# Side-chain changes in a nanobody against a phage tail sheath family protein

Target, a bacterial protein of the phage tail sheath family (possibly a single domain of it): MRSGIDPSPSKSFMPMPPVEFVDTEQFLTFLKRAIDEDTQWVVFEPNNEVLWERVKDKIHSFLRAQWRASHLKGLTEDEAFTIVCDRSSMTQDDILNGRLICEIGVAPVRPAEFVIFRLLQNTADAQV

Starting binder, a 118-residue nanobody (VHH): QVQLVESGGGLVRPGGSLRLSCAASGSTSRIFMMGWYRQAPGKQRELVARIVIDGSTAYADSVKGRFTISRDNAKNAVYLQMNSLKPEDTAVYYCNAIVFGPYGKNYWGQGTQVTVSS

A model of the two together, with the target as the first chain:
Amino acid sequence: MRSGIDPSPSKSFMPMPPVEFVDTEQFLTFLKRAIDEDTQWVVFEPNNEVLWERVKDKIHSFLRAQWRASHLKGLTEDEAFTIVCDRSSMTQDDILNGRLICEIGVAPVRPAEFVIFRLLQNTADAQV
Amino acid sequence: QVQLVESGGGLVRPGGSLRLSCAASGSTSRIFMMGWYRQAPGKQRELVARIVIDGSTAYADSVKGRFTISRDNAKNAVYLQMNSLKPEDTAVYYCNAIVFGPYGKNYWGQGTQVTVSS
Repeated sequence: MRSGIDPSPSKSFMPMPPVEFVDTEQFLTFLKRAIDEDTQWVVFEPNNEVLWERVKDKIHSFLRAQWRASHLKGLTEDEAFTIVCDRSSMTQDDILNGRLICEIGVAPVRPAEFVIFRLLQNTADAQV
Repeated sequence: QVQLVESGGGLVRPGGSLRLSCAASGSTSRIFMMGWYRQAPGKQRELVARIVIDGSTAYADSVKGRFTISRDNAKNAVYLQMNSLKPEDTAVYYCNAIVFGPYGKNYWGQGTQVTVSS
């Protein structure tokens, strides 16, 4: 159990290797957590194109910083990450029911070349 | 650059089945996700089903349980199995691919007509 390695509130086995060499799962967990936390404000917003652009901008800025810090591989941003948050990621039913969905792809430096995760947030529309 | 060619459309009676195919060519290793959209006369194009490269799928509520999207990586193809077809499924069906890039880049097929009628 990887979660059982660190027994403190943080974890019992604080890994000592450089953070870039821990493992891809820990990095992806960090990415997902950061993105989830930084997008909690969408709960107060209507689920529309204006919101989707704001969410994409927020996530884009974060992932670009990760790429510039060499946590994602690729000579250009095109190779490092993808963010889709529009009618390609959401059905009309998702939109009407206040489900905001982003499909996010990243290319971590190690060991996976290409990993996908999905952000799901409820918008104000979900309270109906 | 990705090119998409759809096939498998046609006329079918209510309750029947069709299988749509979409062959992708070009830079297919950069495809992030693929999907099927439909557009009925006088209506906006709508997402029917999509599949991400990790295999994750999603469906419009109106087709859940009746339609299945699938992918054959060896053939660079995506399929839409349509069962229990209804007249309201009548539309032009379009294949879509989104290529890896910060906001993705969309590619579309020419469309294939599906008509469900007695």

The site centres on target strands containing F81–V84, E103–G105 and I116, with flanking helices and loops. The binder's F32, in CDR1, lies across these strands, while CDR2 meets target I116 and forms a salt bridge from R50 to target E103. CDR3 runs alongside target F81–I83 and reaches the helix bearing K56 and H60. Residues are numbered sequentially along each chain, not by an antibody scheme.

Nothing here is measured: all structures and all effects on binding are model predictions. Each candidate mutates the best binder so far, called the reference, and is compared with it.

## 1. I53P and G101P

With I53P and G101P in place, the target is predicted to be engaged far worse than by the reference. In the reference, I53 in CDR2 packs against target I116, and the G101 backbone in CDR3 hydrogen-bonds to target T82. The candidate has no reliable pose. Proline restricts the backbone and lacks an amide hydrogen, so it could disrupt either loop. Both mutations are discarded.

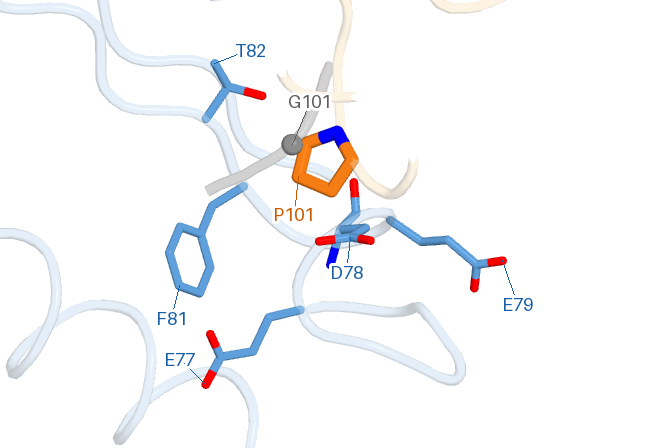
G101P laid onto the reference pose near target E77–E79, F81 and T82, with the old side chain gray, the new one orange and target residues blue. Here and below, any dashes link polar atoms that lie close in one sampled model; a bond that most other predictions lack is treated as absent in the text.

## 2. M33L and G101S

In terms of predicted binding, M33L with G101S is neither a gain nor a loss. M33 rests against target V84 and E103, whereas leucine only grazes V84 and S88. S101 keeps the backbone hydrogen bond to target T82, and the binder's F100 gains contact with target V106. Position 101 appears to have room for a small side chain, but the reference is unchanged.

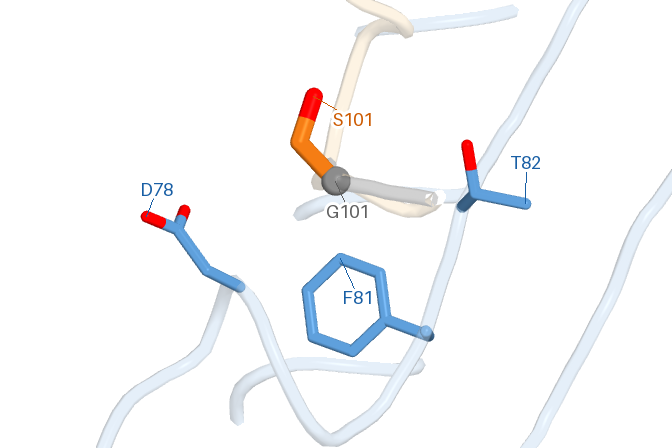
G101S beside target D78, F81 and T82.

## 3. F32Y and G101S

Swapped into the reference, F32Y and G101S severely impair predicted binding. F32 normally covers target T82, V84, E103–G105 and I116, but this candidate cannot be placed with confidence. Since G101S was tolerated in candidate 2, suspicion falls on the tyrosine, whose hydroxyl may not fit this closely packed patch. Neither is kept.

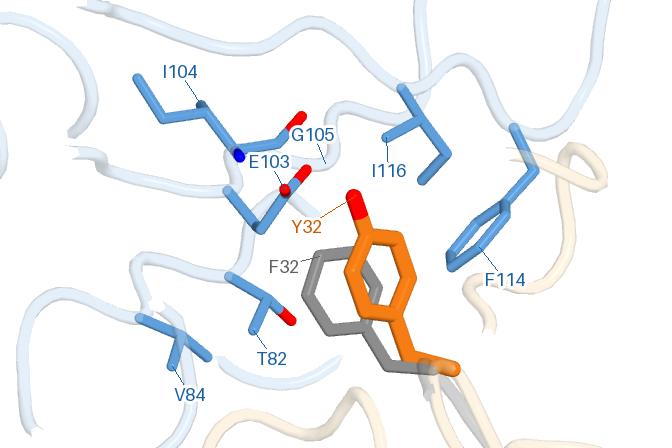
F32Y laid onto the reference pose among target T82, V84, E103–G105, F114 and I116.

## 4. R30K and Y103L

The expected effect of R30K and Y103L on affinity is detrimental. R30 in CDR1 only brushes target D78 and E79, and lysine makes no lasting contact. Y103 in CDR3 lies against target K56 and H60, while the shorter leucine leaves them and only skims I83. Losing the ring's reach to that helix is the likelier cause, though it is not isolated. The pair is dropped.

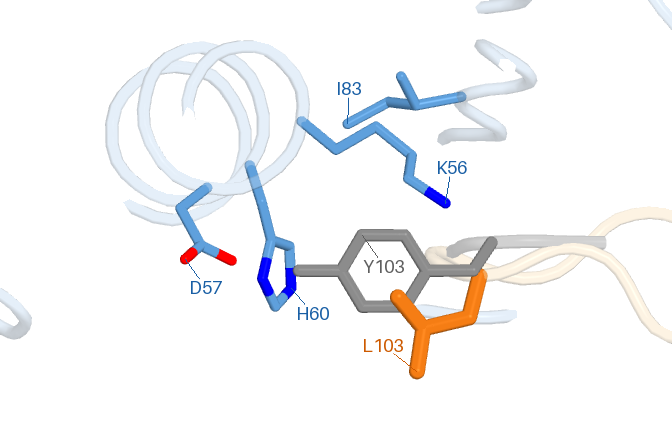
Y103L with target K56, D57, H60 and I83.

## 5. R30E and F32H

After R30E and F32H, the predicted affinity is much lower, and no dependable pose emerges. Glutamate puts a negative charge where R30 approached the target's acidic D78 and E79. Histidine puts a smaller, polar ring where F32 covered target V84 and I116. Either could be responsible, and the reference stands.

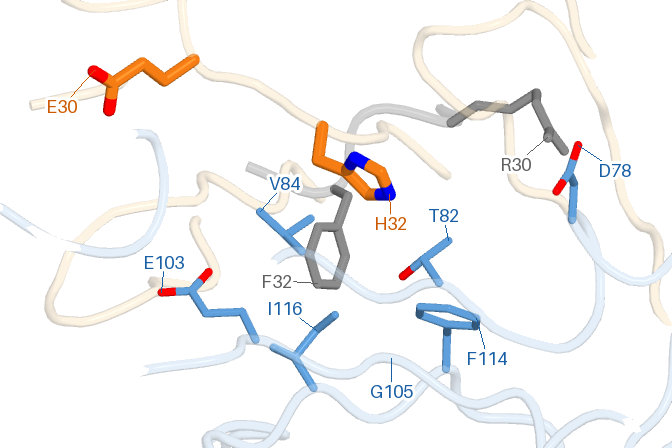
F32H and R30E with target D78, T82, V84, E103, G105, F114 and I116.

## 6. F100W

F100W has a favorable predicted effect on binding. Tryptophan keeps the phenylalanine's contacts with target F81, T82, G105 and F114 and extends to V106. The larger ring probably covers this mostly nonpolar surface more completely. This single CDR3 mutation gives the new reference.

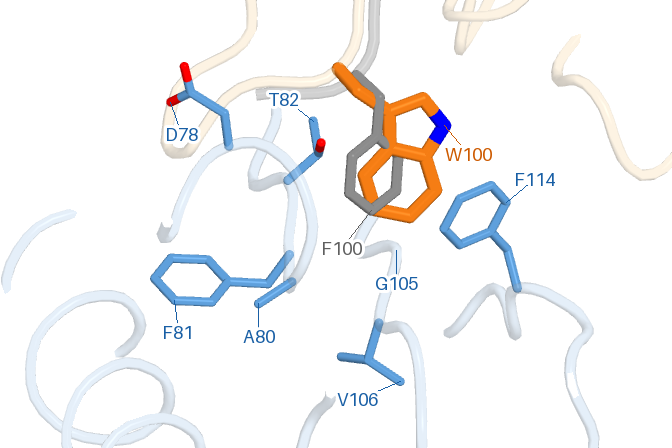
F100W among target D78, A80–T82, G105, V106 and F114.

## 7. D54H

With D54H in place, modelled engagement of the target is far poorer than the reference's. D54 in CDR2 sits against target I116, and histidine holds no stable contact. That loss alone hardly explains so large a drop. The aspartate may also help shape its loop, and it is retained.

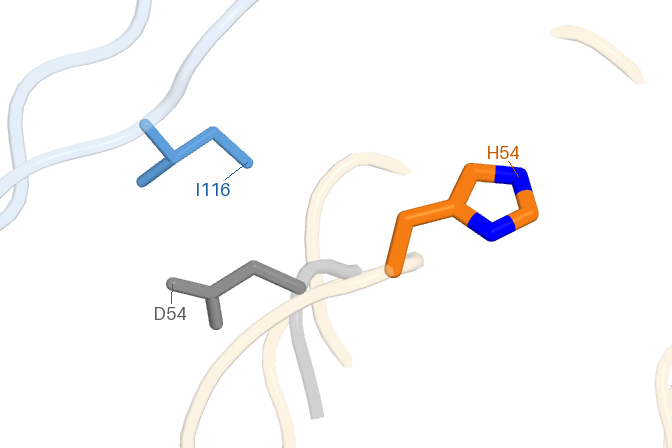
D54H beside target I116.

## 8. F32Y

In terms of predicted binding, F32Y alone is a large step backward. The phenylalanine's broad contact with the target strands, from T82 and V84 to I116, gives way to an uncertain pose. One added hydroxyl is therefore enough, plausibly because it crowds the patch or is costly to bury. F32 stays.

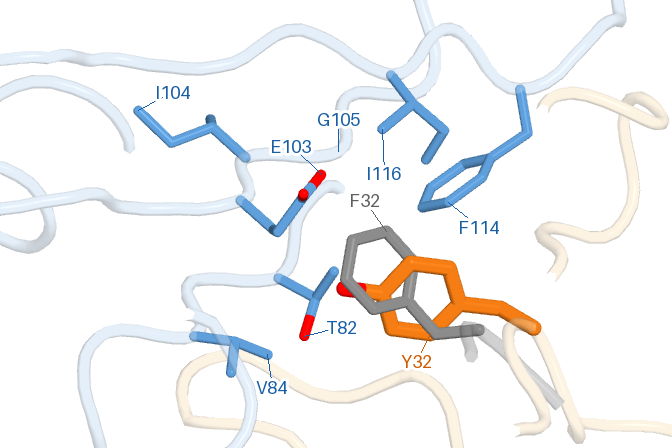
F32Y among target T82, V84, E103–G105, F114 and I116.

## 9. M33I and P102A

Introduced together, M33I and P102A boost predicted binding. M33, which in this reference touches target V84 and S88, becomes an isoleucine against V84 and E103. A102 preserves the proline's packing on target E77, D78 and F81 and its backbone pairing with I83, and adds backbone hydrogen bonds to D78 and F81.

Replacing proline frees an amide hydrogen, which may help CDR3 pair with the target strand, although the two mutations cannot be credited separately. Nearby, the binder's R30 trades a hydrogen bond to the target D78 backbone for contact with F114. Both mutations enter the reference.

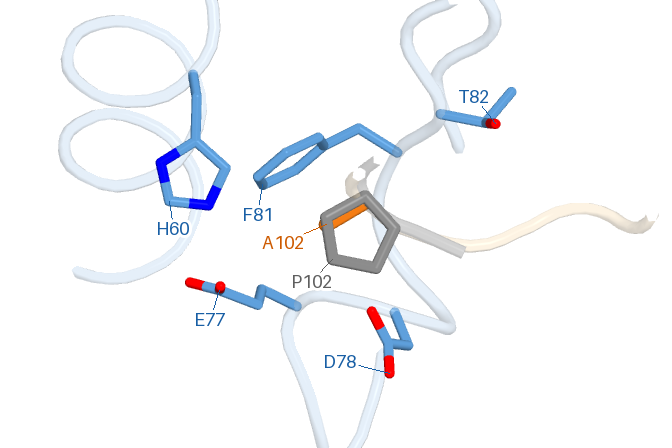
P102A with target H60, E77, D78, F81 and T82.

## 10. I98S and W100Y

The expected effect of I98S and W100Y on affinity is strongly detrimental. I98 packs against target V84 and S88, but serine merely grazes S88. Tyrosine retains target T82 and F114 while losing the tryptophan's packing on F81, G105 and V106 and its hydrogen bonds to the D78 and E79 backbone. Both mutations reduce nonpolar coverage, a likely reason for the decline, and both are discarded.

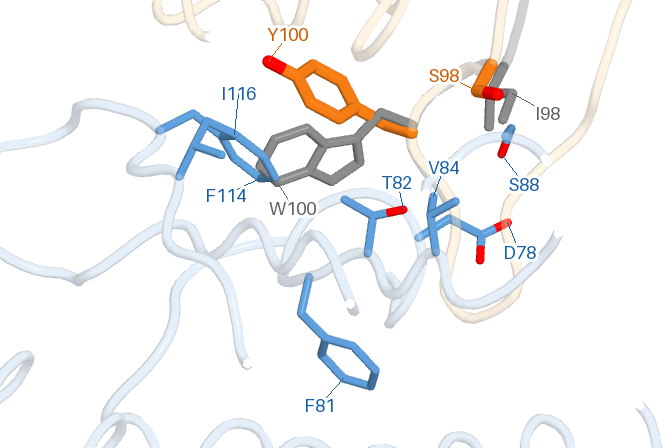
W100Y and I98S with target D78, F81, T82, V84, S88, F114 and I116.

## 11. I33V and Y103V

After I33V and Y103V, the computed affinity is far lower, with no trustworthy pose. Valine shortens the side chain that met target V84 and E103. At binder position 103, it removes a tyrosine that lies against target K56 and H60 and hydrogen-bonds to D57. As in candidate 4, a small aliphatic residue may be unable to reach this helix, but I33V could share the blame. The reference holds.

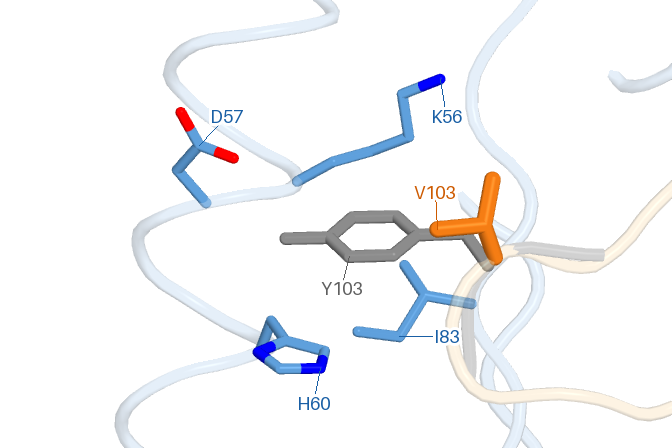
Y103V with target K56, D57, H60 and I83.

## 12. F32L and G101I

F32L with G101I has a highly unfavorable predicted effect on binding, and the pose is unresolved. Leucine is nonpolar but lacks the flat ring that F32 spreads over the target strands. Isoleucine adds branched bulk where the G101 backbone bonds to target T82. Poor filling at one position or crowding at the other could account for the result. Neither is carried forward.

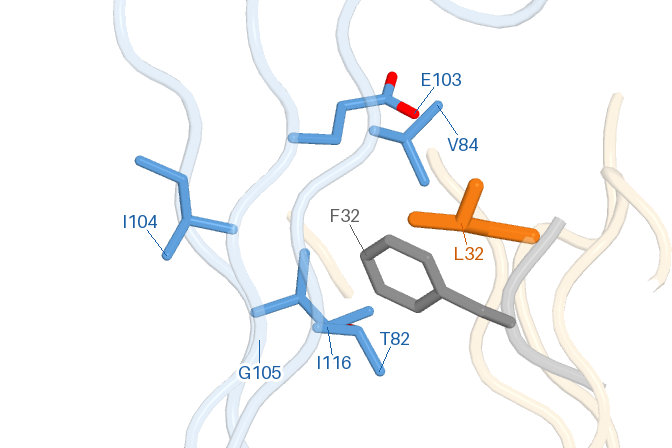
F32L among target T82, V84, E103–G105 and I116.

## 13. S56T

With S56T in place, the target is predicted to be engaged about as well as by the reference. S56 in CDR2 has no persistent contact here, and threonine just reaches target R118. The binder's R50 gains a hydrogen bond to the target S89 backbone without evident benefit. The position seems peripheral, and serine stays.

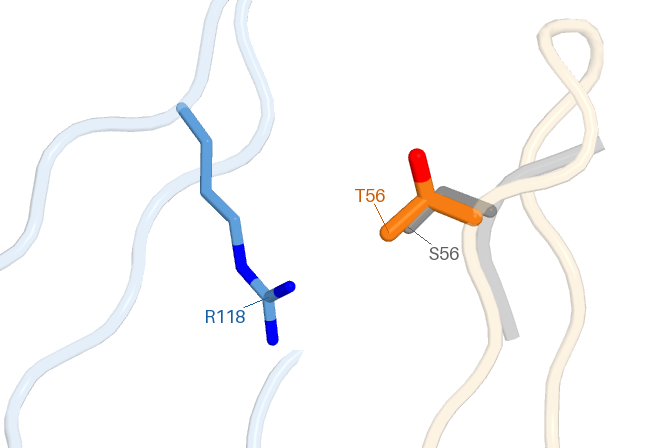
S56T beside target R118.

## 14. F32Y and G101S

In terms of predicted binding, F32Y with G101S is a major step backward from the current reference. Y32 hydrogen-bonds to target T82 and packs against it, but loses V84, E103–G105 and I116. S101 keeps the backbone bond to T82 and touches target D78.

The binder's I33, V52 and D54 also lose contacts, while framework residues Y37 and Q44 gain some around target R87. This suggests that the binder shifts to accommodate the hydroxyl, and that the new bonds do not repay the lost packing. The pair is discarded.

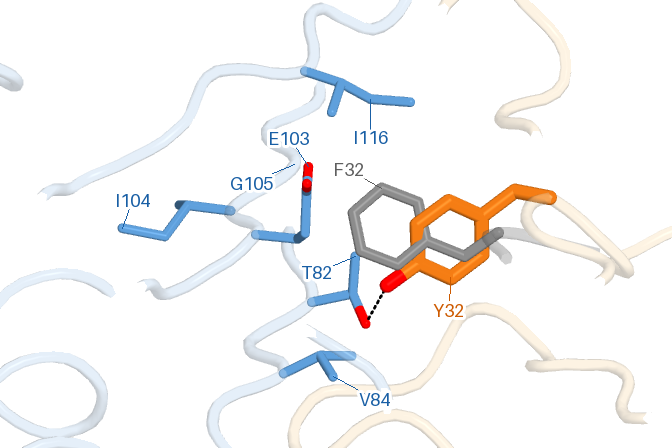
F32Y with target T82, V84, E103–G105 and I116.

## 15. I98V and G101A

Swapped into the reference, I98V and G101A strengthen predicted binding. Valine touches target V84 and S88 more lightly than isoleucine does. Alanine keeps the backbone bond to target T82 and adds packing against D78. Elsewhere, the binder's V52 gains contact with target I116, W100 bonds to the target F81 backbone, and the binder's N106 bonds to target D86.

The small changes may let CDR3 settle more closely, but neither is tested alone. This candidate becomes the reference.

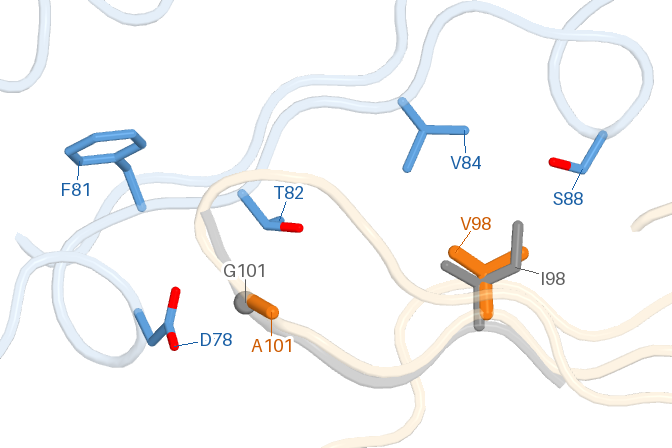
G101A and I98V with target D78, F81, T82, V84 and S88.

## 16. S56Q and Y59N

No appreciable effect on affinity is expected from S56Q and Y59N. In this reference, S56 hydrogen-bonds to target R118, which glutamine only brushes. Tyrosine and asparagine at position 59 both make marginal contact with target T91. This edge of CDR2 appears to contribute little, and the reference is unchanged.

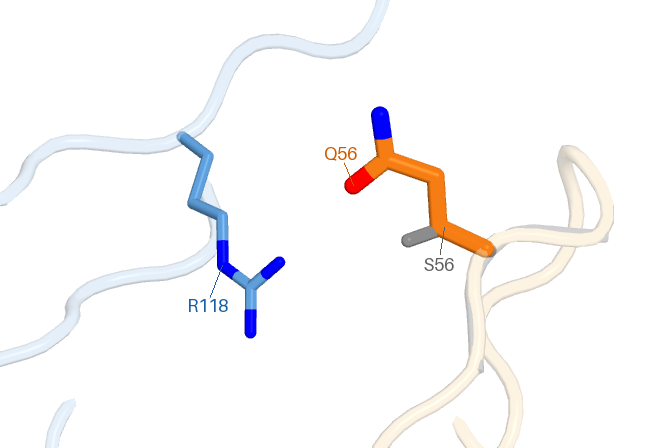
S56Q beside target R118.

## 17. A102H

After A102H, the predicted affinity is about the same. Histidine keeps the alanine's packing on target E77 and F81 and its backbone bonds to D78 and I83, adding contact with H60 and a side-chain hydrogen bond to D78. However, the backbone pairing with target F81 disappears, as do the W100 bond to target E79 and the A101 contact with D78. Gains and losses seem to cancel, so alanine stays.

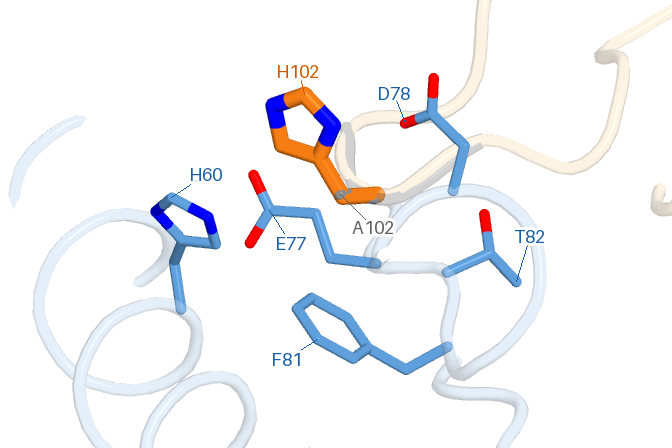
A102H with target H60, E77, D78, F81 and T82.

## The best design and what the target favors

Candidate 15 is the best overall. It carries M33I, I98V, F100W, G101A and P102A, has a confidently modelled interface, and is predicted to bind far better than the starting nanobody.

Final sequence: QVQLVESGGGLVRPGGSLRLSCAASGSTSRIFIMGWYRQAPGKQRELVARIVIDGSTAYADSVKGRFTISRDNAKNAVYLQMNSLKPEDTAVYYCNAVVWAAYGKNYWGQGTQVTVSS

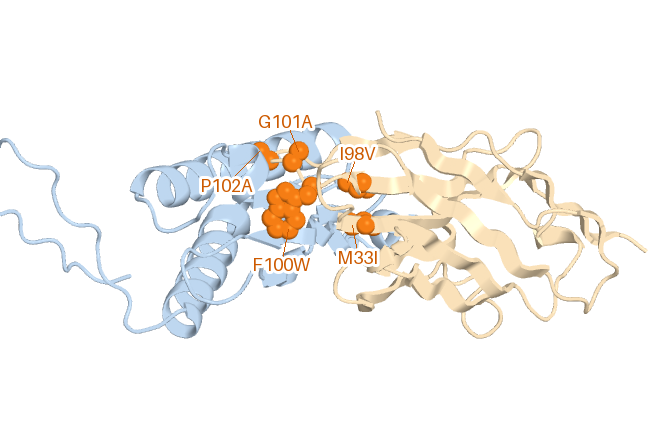
The final complex, with the target pale blue, the binder pale orange and side chains that differ from the start as orange spheres.

The predictions favor two aromatic anchors on the target strands: phenylalanine at binder position 32, over target T82, V84, E103–G105 and I116, and tryptophan at position 100, over target F81, T82, G105, V106 and F114. Beside them, they favor aliphatic residues at positions 33 and 98, facing target V84. The best design has alanines at 101 and 102, whose backbone bonds to target D78 and F81–I83, although position 102 also accepts histidine.

The binder's Y103, against target K56, D57 and H60, and D54, against target I116, appear worth preserving. The salt bridge from R50 to target E103 is present in both the starting and final designs but is untested. Binder positions 56 and 59 tolerate the polar replacements tried.

The predictions argue most directly against F32Y and D54H. From paired mutations alone, they also caution against histidine or leucine at 32, glutamate at 30, proline at 53, serine at 98, tyrosine at 100, proline or isoleucine at 101, and aliphatic replacements for Y103.